# Reading a Nanobody Interface, Swap by Swap

The target is a bacterial protein, the S-adenosyl-l-methionine hydroxide adenosyltransferase C-terminal domain-containing protein, possibly shown here as a single domain. The binder is a nanobody, numbered sequentially along the chain. Nobody has made or tested any binder described here: the structures are computed, and the effects on binding are predictions.

Target sequence: MHWSSVREAHGAVAGTVLHVDRFGNLVTSIRAEAFESFGAVSVRLAGRALPFVGTYGDLTPGQAGALVGGSGRLEIAVREGSAAARLRARRGTPVVVSRSSPVRRVRRRP

Starting design: QVQLQESGGGLVQAGGSLRLSCAASGSVTNIIEMGWYRQAPGKQREFVAISVGSDKYYAGSVKGRFTISRDNAKNTVYLQMNSLEPEDTAVYYCNVFDSNVDYWGQGTQVTVSA

Modelled complex:
């Protein structure tokens, strides 16, 4: 398992895909605690932006997204498909979670 | 606004080398990620190499042949491409992710002849 560092100076945490599960979901090295304080987040898999969602069911069929899975880690899934195949990703593919630009905005709709 | 200036593409014979450069200028504030991506005809854009802080990540197909490096003082990212193969033929794109905004270069053609 690769060591990953958290760099608050650029507001990001980086990791990698640890494994692809039998459904084609990407389980990453990034634990939810690493970005819990970020508020709204941007998630990138090898530079590809993905929506961060609460549950698998928040995705529409064929949509890729990132979520915290049962393992407590950031996972990437495609609803009714394989994230590994769709996104051409495997063990070692880089993942970055960063603070979204709205973290600096006035909060108007909590 | 961040402006990207790419250079270094071209035609090279198999086994040759090229070095790509991408300089970011303008209102650069907090570069989170810099990287290189490529798109071959009829294929999806794929990641080649990404630099996040001091960490570097490579696509499996280029690991050991390509090296990403950064000059943080110049906000410039480089891709040294050695042992080029015809399968490396693609348009190569620079990406800078600064303050949660993606900036992309216009791309530079790399063509590797057999």
């Amino acid at each position: 398992m690769h060591w990953s560092s958290v760099r608050e100076a650029h507001g990001a945490v980086a990791g990698t895909v640890l494994h692809v599960d039998r459904f084609g979901n990407l389980v990453t090295s990034i634990r939810a605690e690493a970005f819990e304080s970020f508020g709204a987040v941007s998630v990138r898999l090898a530079g590809r932006a993905l929506p961060f969602v609460g549950t698998y069911g928040d995705l529409t069929p064929g949509q890729a997204g990132a979520l915290v899975g049962g393992s407590g880690r950031l996972e990437i899934a495609v609803r009714e498909g394989s994230a590994a195949a769709r996104l051409r990703a495997r063990r070692g593919t880089p993942v970055v979670v960063s603070r979204s630009s709205p973290v600096r905005r006035v909060r108007r709709r909590p | 606004q961040v402006q990207l200036q790419e250079s270094g593409g071209g035609l090279v014979q198999a086994g040759g080398s090229l070095r790509l450069s991408c300089a970011a200028s303008g209102s650069v504030t907090n570069i989170i990620e810099m990287g290189w991506y490529r798109q071959a005809p009829g294929k999806q854009r794929e990641f080649v190499a990404i630099s996040v802080g001091s960490d570097k990540y490579y696509a499996g197909s280029v690991k050991g042949r390509f090296t990403i490096s950064r000059d943080n003082a110049k906000n410039t990212v480089y891709l040294q491409m050695n042992s080029l193969e015809p399968e490396d033929t693609a348009v190569y794109y620079c990406n800078v992710f600064d303050s949660n905004v993606d900036y992309w270069g216009q791309g530079t053609q790399v063509t590797v002849s057999a």

The starting design uses all three of its loops and some framework. In CDR1, Asn30 hydrogen-bonds to the backbone of the target's His10, Ile32 packs on that same histidine, and Glu33 forms a salt bridge with the target's Arg44. In CDR2, Ile50 packs on Ala46, Val52 on Ala14, and Tyr57 on Thr16 and Pro94 of the target, while Asp55 pairs with its Arg7. In CDR3, Phe97 packs on the target's Arg44, Asp102 forms a salt bridge with it, and Asn100 hydrogen-bonds to Ser98 and the backbone of Arg99. Framework residues Tyr37 and Phe47 pack on the target's Gly47 and on its Ala46 and Pro94. This design is the first template, and each candidate is compared with the template of the moment.

## 1. I32V + Y57W

Q: Ile32 in CDR1 packs on the target's His10, and Tyr57 in CDR2 packs on its Thr16 and Pro94. What happens when the first is trimmed to valine and the second widened to tryptophan?

A: Predicted affinity decreases, and the template stays as it is. The model settles on no trustworthy placement for the pair, so there are no new contacts to read. Both swaps change the size of a packing side chain, which may be the trouble, but the result can't be divided between them.

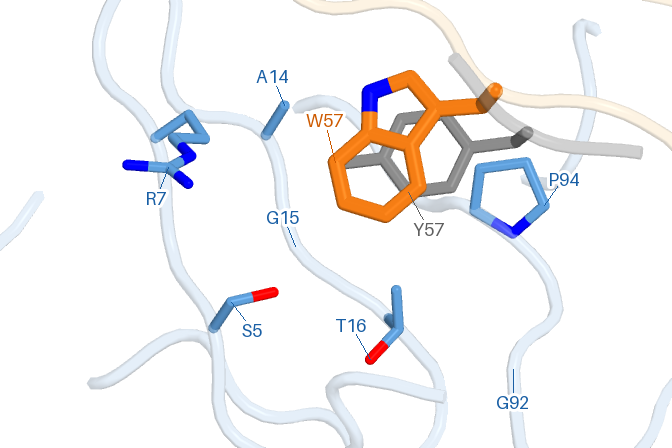
Close-up of Y57W, with the old side chain in gray, the new one in orange and target residues including Thr16 and Pro94 in blue. Only one of the repeated predictions is pictured each time, with dashes for its possible hydrogen bonds; the discussion ignores those that don't recur across predictions.

## 2. D55Q + N100G

Q: Asp55 in CDR2 holds a salt bridge with the target's Arg7. Asn100 in CDR3 hydrogen-bonds to the target's Ser98 and to the backbone of Arg99. What if the first becomes glutamine and the second glycine?

A: The candidate comes out ahead in the prediction and becomes the template. Gln55 now only grazes the target's Ala14, Gly100 lightly touches its Ser101, and the whole pose shifts. On paper the swaps give up a salt bridge and two hydrogen bonds, so these local contacts don't explain the gain. Nor can it be credited to either swap alone.

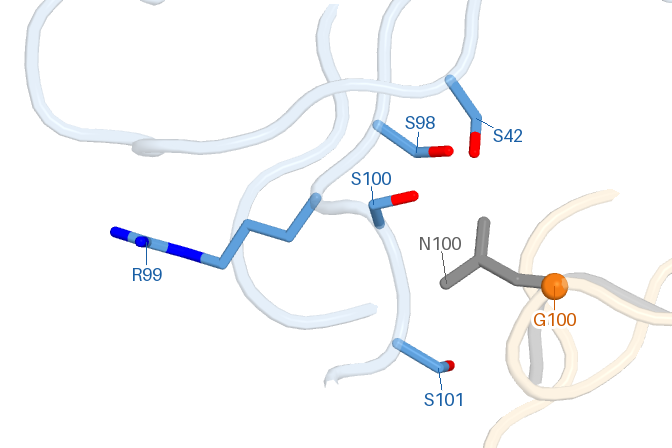
Close-up of N100G, with the target's Ser98, Arg99 and Ser101 among the residues drawn.

## 3. I50W + G100T

Q: Ile50 in CDR2 packs on the target's Ala46, and the new Gly100 lightly touches its Ser101. How does the template take a tryptophan at 50 together with a threonine at 100?

A: The pair is predicted to be strongly deleterious, and the template is kept. No reliable pose emerges. Both new side chains are larger than the old ones, so crowding is a plausible cause, though the two swaps were only seen together.

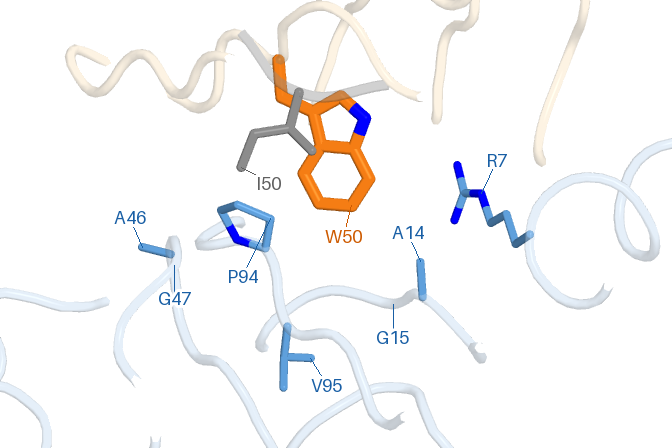
Close-up of I50W, with the target's Ala14, Ala46, Gly47 and Pro94 among the residues drawn.

## 4. G100L

Q: Here position 100 is changed alone. Gly100 has no side chain and makes only a light contact with the target's Ser101. What does a leucine do there?

A: It falls far behind in the prediction, so glycine stays. The model can't place the variant with confidence. Leucine is bulky and greasy, and the nearby target residues include polar serines and an arginine, so a poor match in size or polarity is a likely reason.

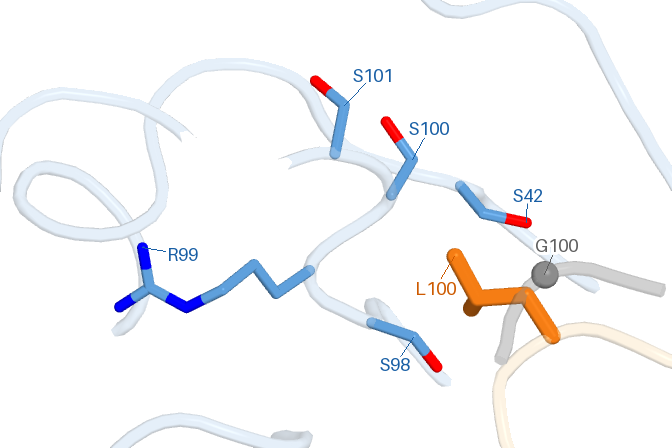
Close-up of G100L, with the target's Ser98, Arg99 and Ser101 among the residues drawn.

## 5. N30S + D98Y

Q: In the current pose, Asn30 of CDR1 makes slight contact with the target's Glu8 and His10, while Asp98 of CDR3 has no lasting contact with the target. What follows from a shorter serine at 30 and a large aromatic tyrosine at 98?

A: Predicted affinity decreases sharply, and the template is unchanged. The prediction offers no dependable pose. With such weak contacts beforehand, the interface doesn't explain so large a drop, and the two swaps can't be separated.

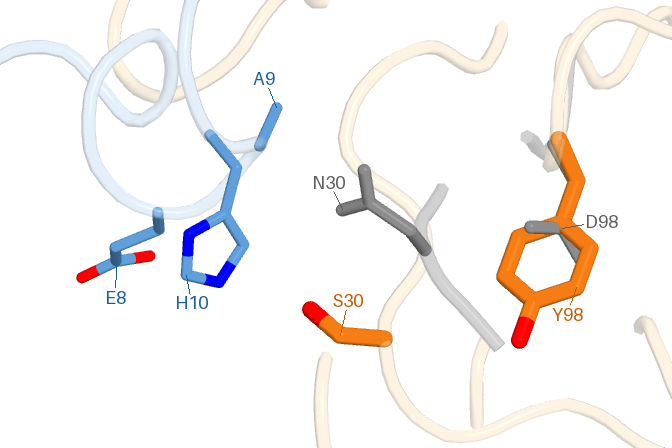
Close-up of N30S and D98Y, with the variant laid onto the template's pose and the target's Glu8, Ala9 and His10 drawn.

## 6. I50M

Q: Ile50 packs on the target's Ala46. What does methionine, longer and unbranched but still greasy, do in its place?

A: The swap is predicted to be beneficial, and Met50 joins the template. It packs on both Ala46 and Pro94 of the target, probably because the longer side chain reaches further. The pose shifts too: the binder's Glu33 now also packs on the target's Val96, while Tyr37 loses its packing on Gly47, Asn95 its hydrogen bond to Arg44, and the backbone of Ser99 its hydrogen bond to the target's Ser101.

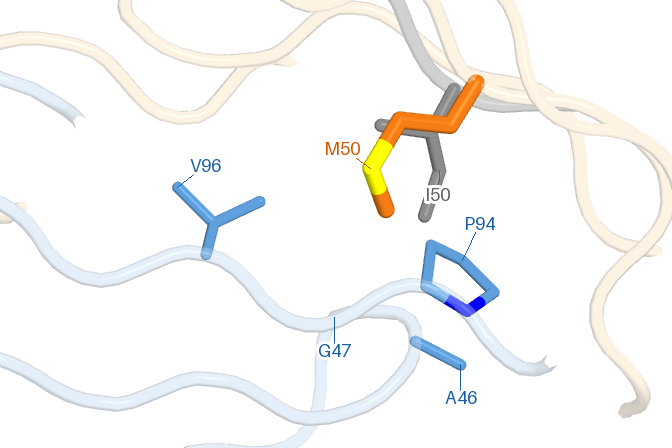
Close-up of I50M, with the target's Ala46, Gly47, Pro94 and Val96 drawn.

## 7. Q55N + D102Q

Q: Gln55 has no steady contact with the target in this pose, whereas Asp102 in CDR3 forms a salt bridge with the target's Arg44. What if 55 is shortened to asparagine and 102 loses its charge as glutamine?

A: This candidate comes out far behind in the prediction, and the template holds. No pose can be relied on. A neutral glutamine can't form a salt bridge with Arg44, which probably matters, although Q55N may contribute as well.

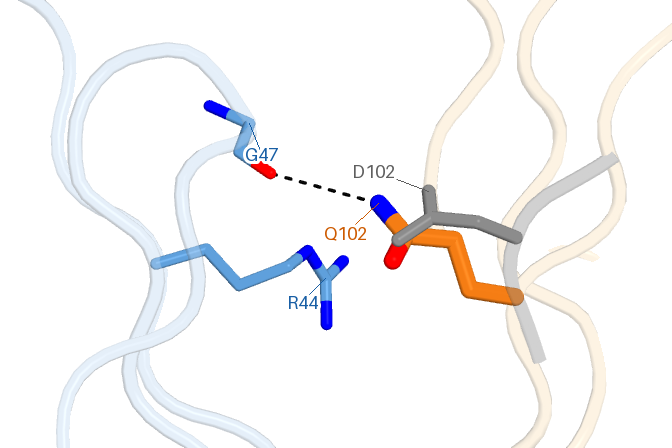
Close-up of D102Q, with the target's Arg44 and Gly47 drawn.

## 8. G100L, on the Met50 template

Q: The pose has moved since leucine was last tried at 100, and Gly100 now has no steady contact with the target. Does the same swap behave differently?

A: No, it is again predicted to be strongly deleterious, and Gly100 stays. The variant still lacks a credible placement. The repeat suggests that this spot tolerates a bulky, greasy side chain poorly in either pose.

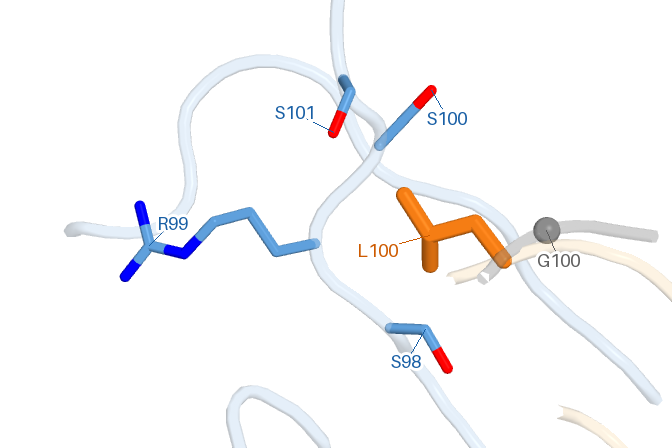
Close-up of G100L on the newer template, with the target's Ser98, Arg99, Ser100 and Ser101 drawn.

## 9. N95D

Q: Asn95, at the start of CDR3, lightly touches the target's Arg44. Aspartate is nearly the same size but carries a negative charge. What does it do beside that arginine?

A: Predicted affinity drops a great deal, and Asn95 is retained. The model commits to no pose. Opposite charges would be expected to attract, so the contacts don't explain this result.

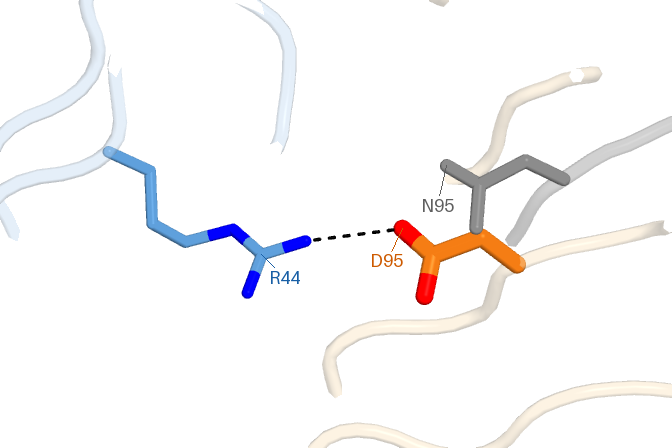
Close-up of N95D, with the target's Arg44 drawn.

## 10. G53K

Q: Gly53 in CDR2 brushes the target's Glu8 and His10. What does a long, positively charged lysine do there?

A: The swap is predicted to be highly deleterious, and glycine remains. No convincing pose appears. Lysine might have been drawn to Glu8, but its much greater size probably costs more than any such attraction offers.

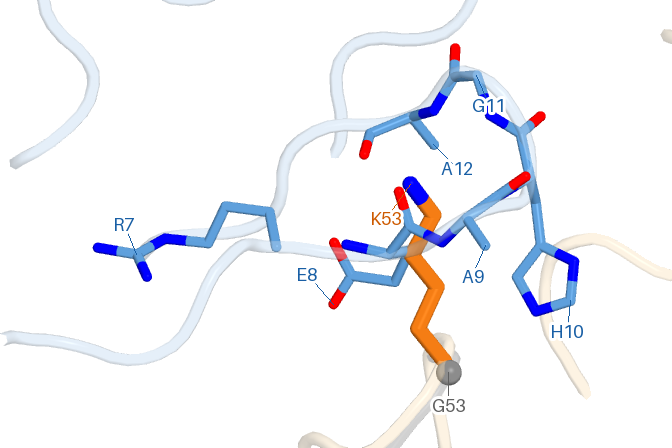
Close-up of G53K, with the variant laid onto the template's pose and target residues including Glu8 and His10 drawn.

## 11. I32M + Y57T

Q: Ile32 now packs on the target's Ser98, and Tyr57 on its Ala14, Thr16 and Pro94. What happens with methionine at 32 and a small, non-aromatic threonine at 57?

A: The candidate lands far behind in the prediction, leaving the template in place. Its pose can't be trusted. Threonine is too small to cover what tyrosine covers, a likely part of the loss, but I32M came along with it.

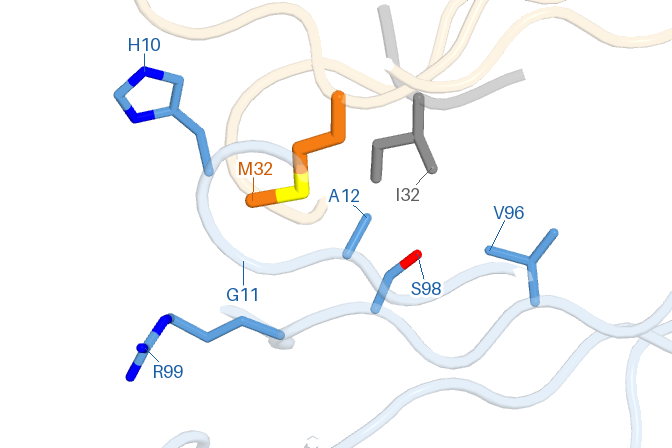
Close-up of I32M, with the target's His10, Ala12, Val96 and Ser98 among the residues drawn.

## 12. M34L

Q: Met34 sits in CDR1 without a steady contact with the target. What does leucine, also greasy but branched, change?

A: Predicted affinity increases by a large margin, and Leu34 enters the template. It packs on the target's Trp3, and the pose shifts. Elsewhere on the binder, Ala24 also packs on Trp3, Val28 packs on the target's Val6, and the backbone of Thr29 hydrogen-bonds with that of Arg7, while Ile32 loses its packing on Ser98. The gain probably comes from this wider greasy contact around Trp3 more than from Leu34 alone.

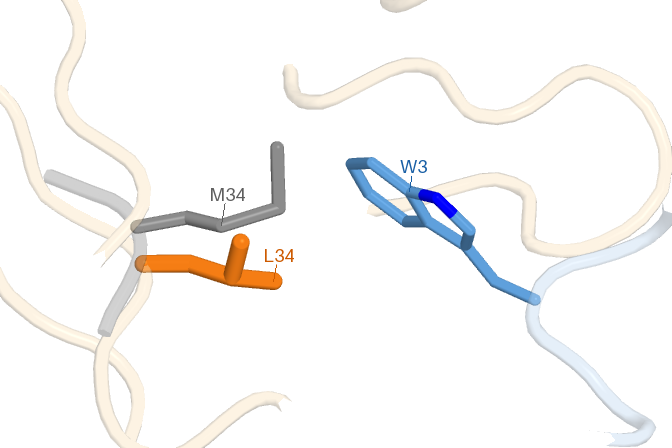
Close-up of M34L, with the target's Trp3 drawn.

## 13. I32V + F97N

Q: Ile32 now makes only light contact with the target's Ala9, Ala12, Val96 and Ser98, while Phe97 in CDR3 packs on its Arg44. What if they become valine and asparagine?

A: The pair is predicted to be deleterious, and the template stands. Val32 keeps light contact with Ala9, Ala12 and Val96 but loses Ser98, and Asn97 merely grazes Arg44. Losing the broad aromatic ring over Arg44 is the likelier cause, though the swaps weren't tested apart.

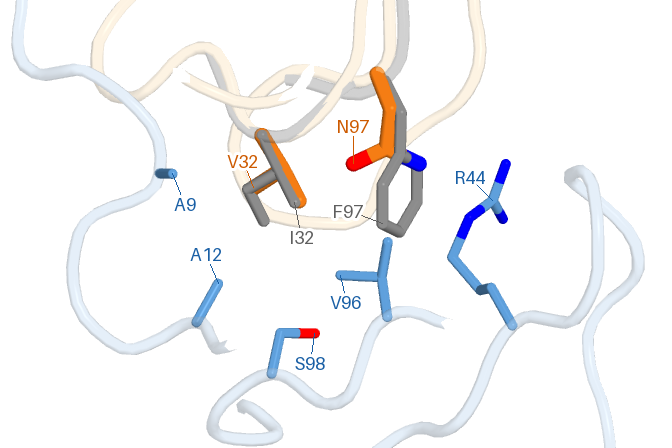
Close-up of I32V and F97N, with the target's Ala9, Ala12, Arg44, Val96 and Ser98 drawn.

## 14. Y57F + Y103F

Q: Tyr57 packs on the target's Ala14, Thr16 and Pro94, and Tyr103 in CDR3 lightly touches its Arg107. Both swaps remove only a hydroxyl. Does either one matter?

A: Together they are predicted to be about neutral, so the template isn't replaced. Phe57 packs on the same three residues, and Phe103 loses the faint touch on Arg107. The ring at 57 seems to matter more than its hydroxyl.

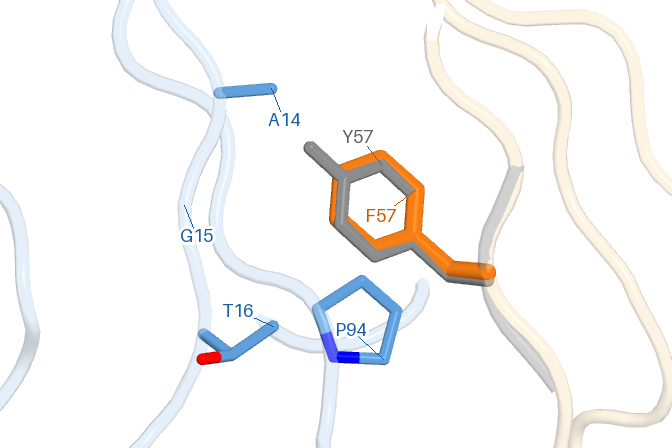
Close-up of Y57F, with the target's Ala14, Gly15, Thr16 and Pro94 drawn.

## 15. N30P + E33I

Q: Asn30 now packs on the target's Arg7 and His10 and hydrogen-bonds to the backbone of Ala9 and His10. Glu33 packs on Arg44 and Val96 and forms a salt bridge with Arg44. What do proline and isoleucine do in their places?

A: Predicted affinity falls steeply, and the template is untouched. No pose earns confidence. Neither new side chain can replace the polar contacts of the old one, a probable reason, but the shares of the two swaps are unknown.

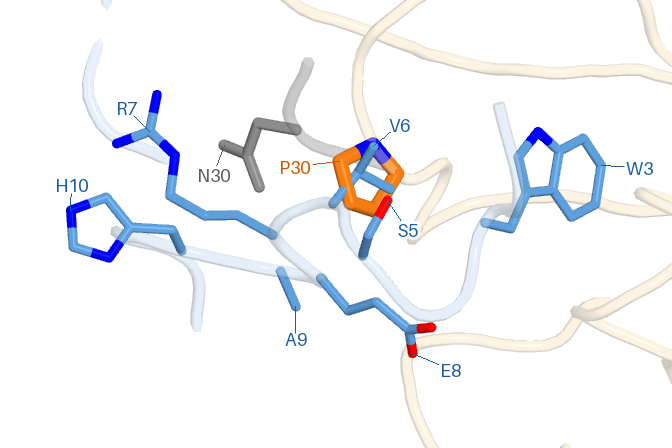
Close-up of N30P, with the variant laid onto the template's pose and target residues including Arg7, Ala9 and His10 drawn.

## 16. E33K + V52I

Q: Glu33 still holds its salt bridge with the target's Arg44, and Val52 in CDR2 packs on Ala14. What if the charge at 33 is reversed with lysine and 52 grows slightly to isoleucine?

A: The candidate trails far behind in the prediction, and the template survives. The model again gives no firm pose. Lysine and Arg44 are both positive and should repel, which probably hurts, though V52I can't be cleared.

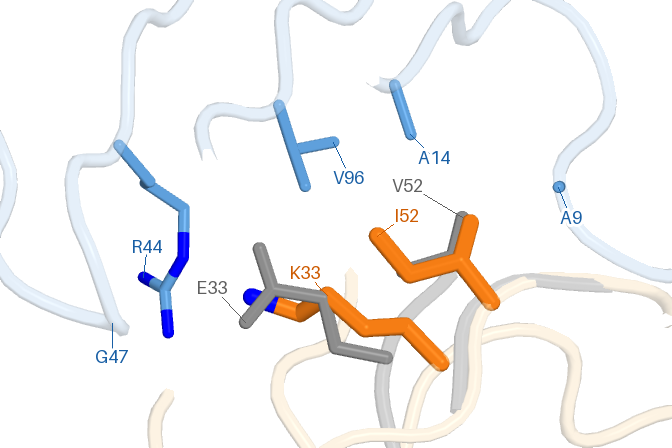
Close-up of E33K and V52I, with the variant laid onto the template's pose and the target's Ala14, Arg44 and Val96 among the residues drawn.

## The overall best

The best design is the template that emerged from M34L. It differs from the start by M34L, I50M, D55Q and N100G, and its predicted affinity is far higher.

Final design: QVQLQESGGGLVQAGGSLRLSCAASGSVTNIIELGWYRQAPGKQREFVAMSVGSQKYYAGSVKGRFTISRDNAKNTVYLQMNSLEPEDTAVYYCNVFDSGVDYWGQGTQVTVSA

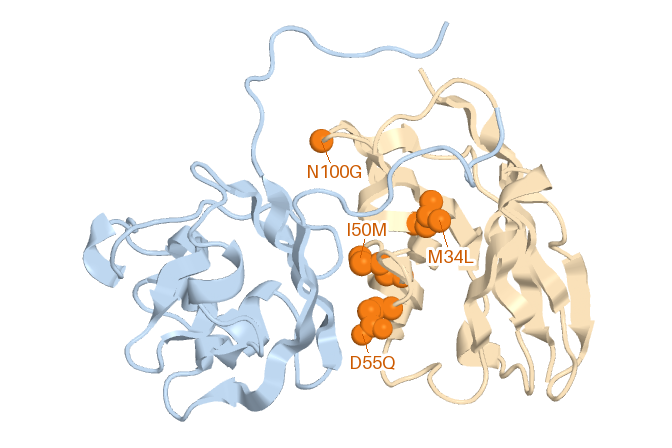
The whole final complex, with the target in pale blue, the binder in pale orange and the side chains that differ from the start as orange spheres.

## What this target wants from a binder

The predictions favor an acid-and-aromatic grip on the target's Arg44: Glu33 and Asp102 supply negative charge, and Phe97 packs alongside. Every candidate that altered one of these fell behind, though always with a second swap.

They also favor greasy side chains of the right size. Met50 covers Ala46 and Pro94, and Leu34 helps engage Trp3; each was tested alone. At 57, an aromatic ring of tyrosine or phenylalanine size suits Ala14, Thr16 and Pro94, while tryptophan and threonine both appeared in losing pairs. Isoleucine is the safest choice at 32, since valine and methionine never came out ahead, again only in pairs. Asn30, with its hydrogen bonds to the target's backbone, looks worth keeping on similar evidence.

What to avoid is clearest where single swaps speak: leucine at 100, lysine at 53 and aspartate at 95. Glycine is favored at 100 and 53, and asparagine at 95, even though the contacts don't explain that last preference. The salt bridge from Asp55 to Arg7 appears dispensable, at least when Asn100 becomes glycine too.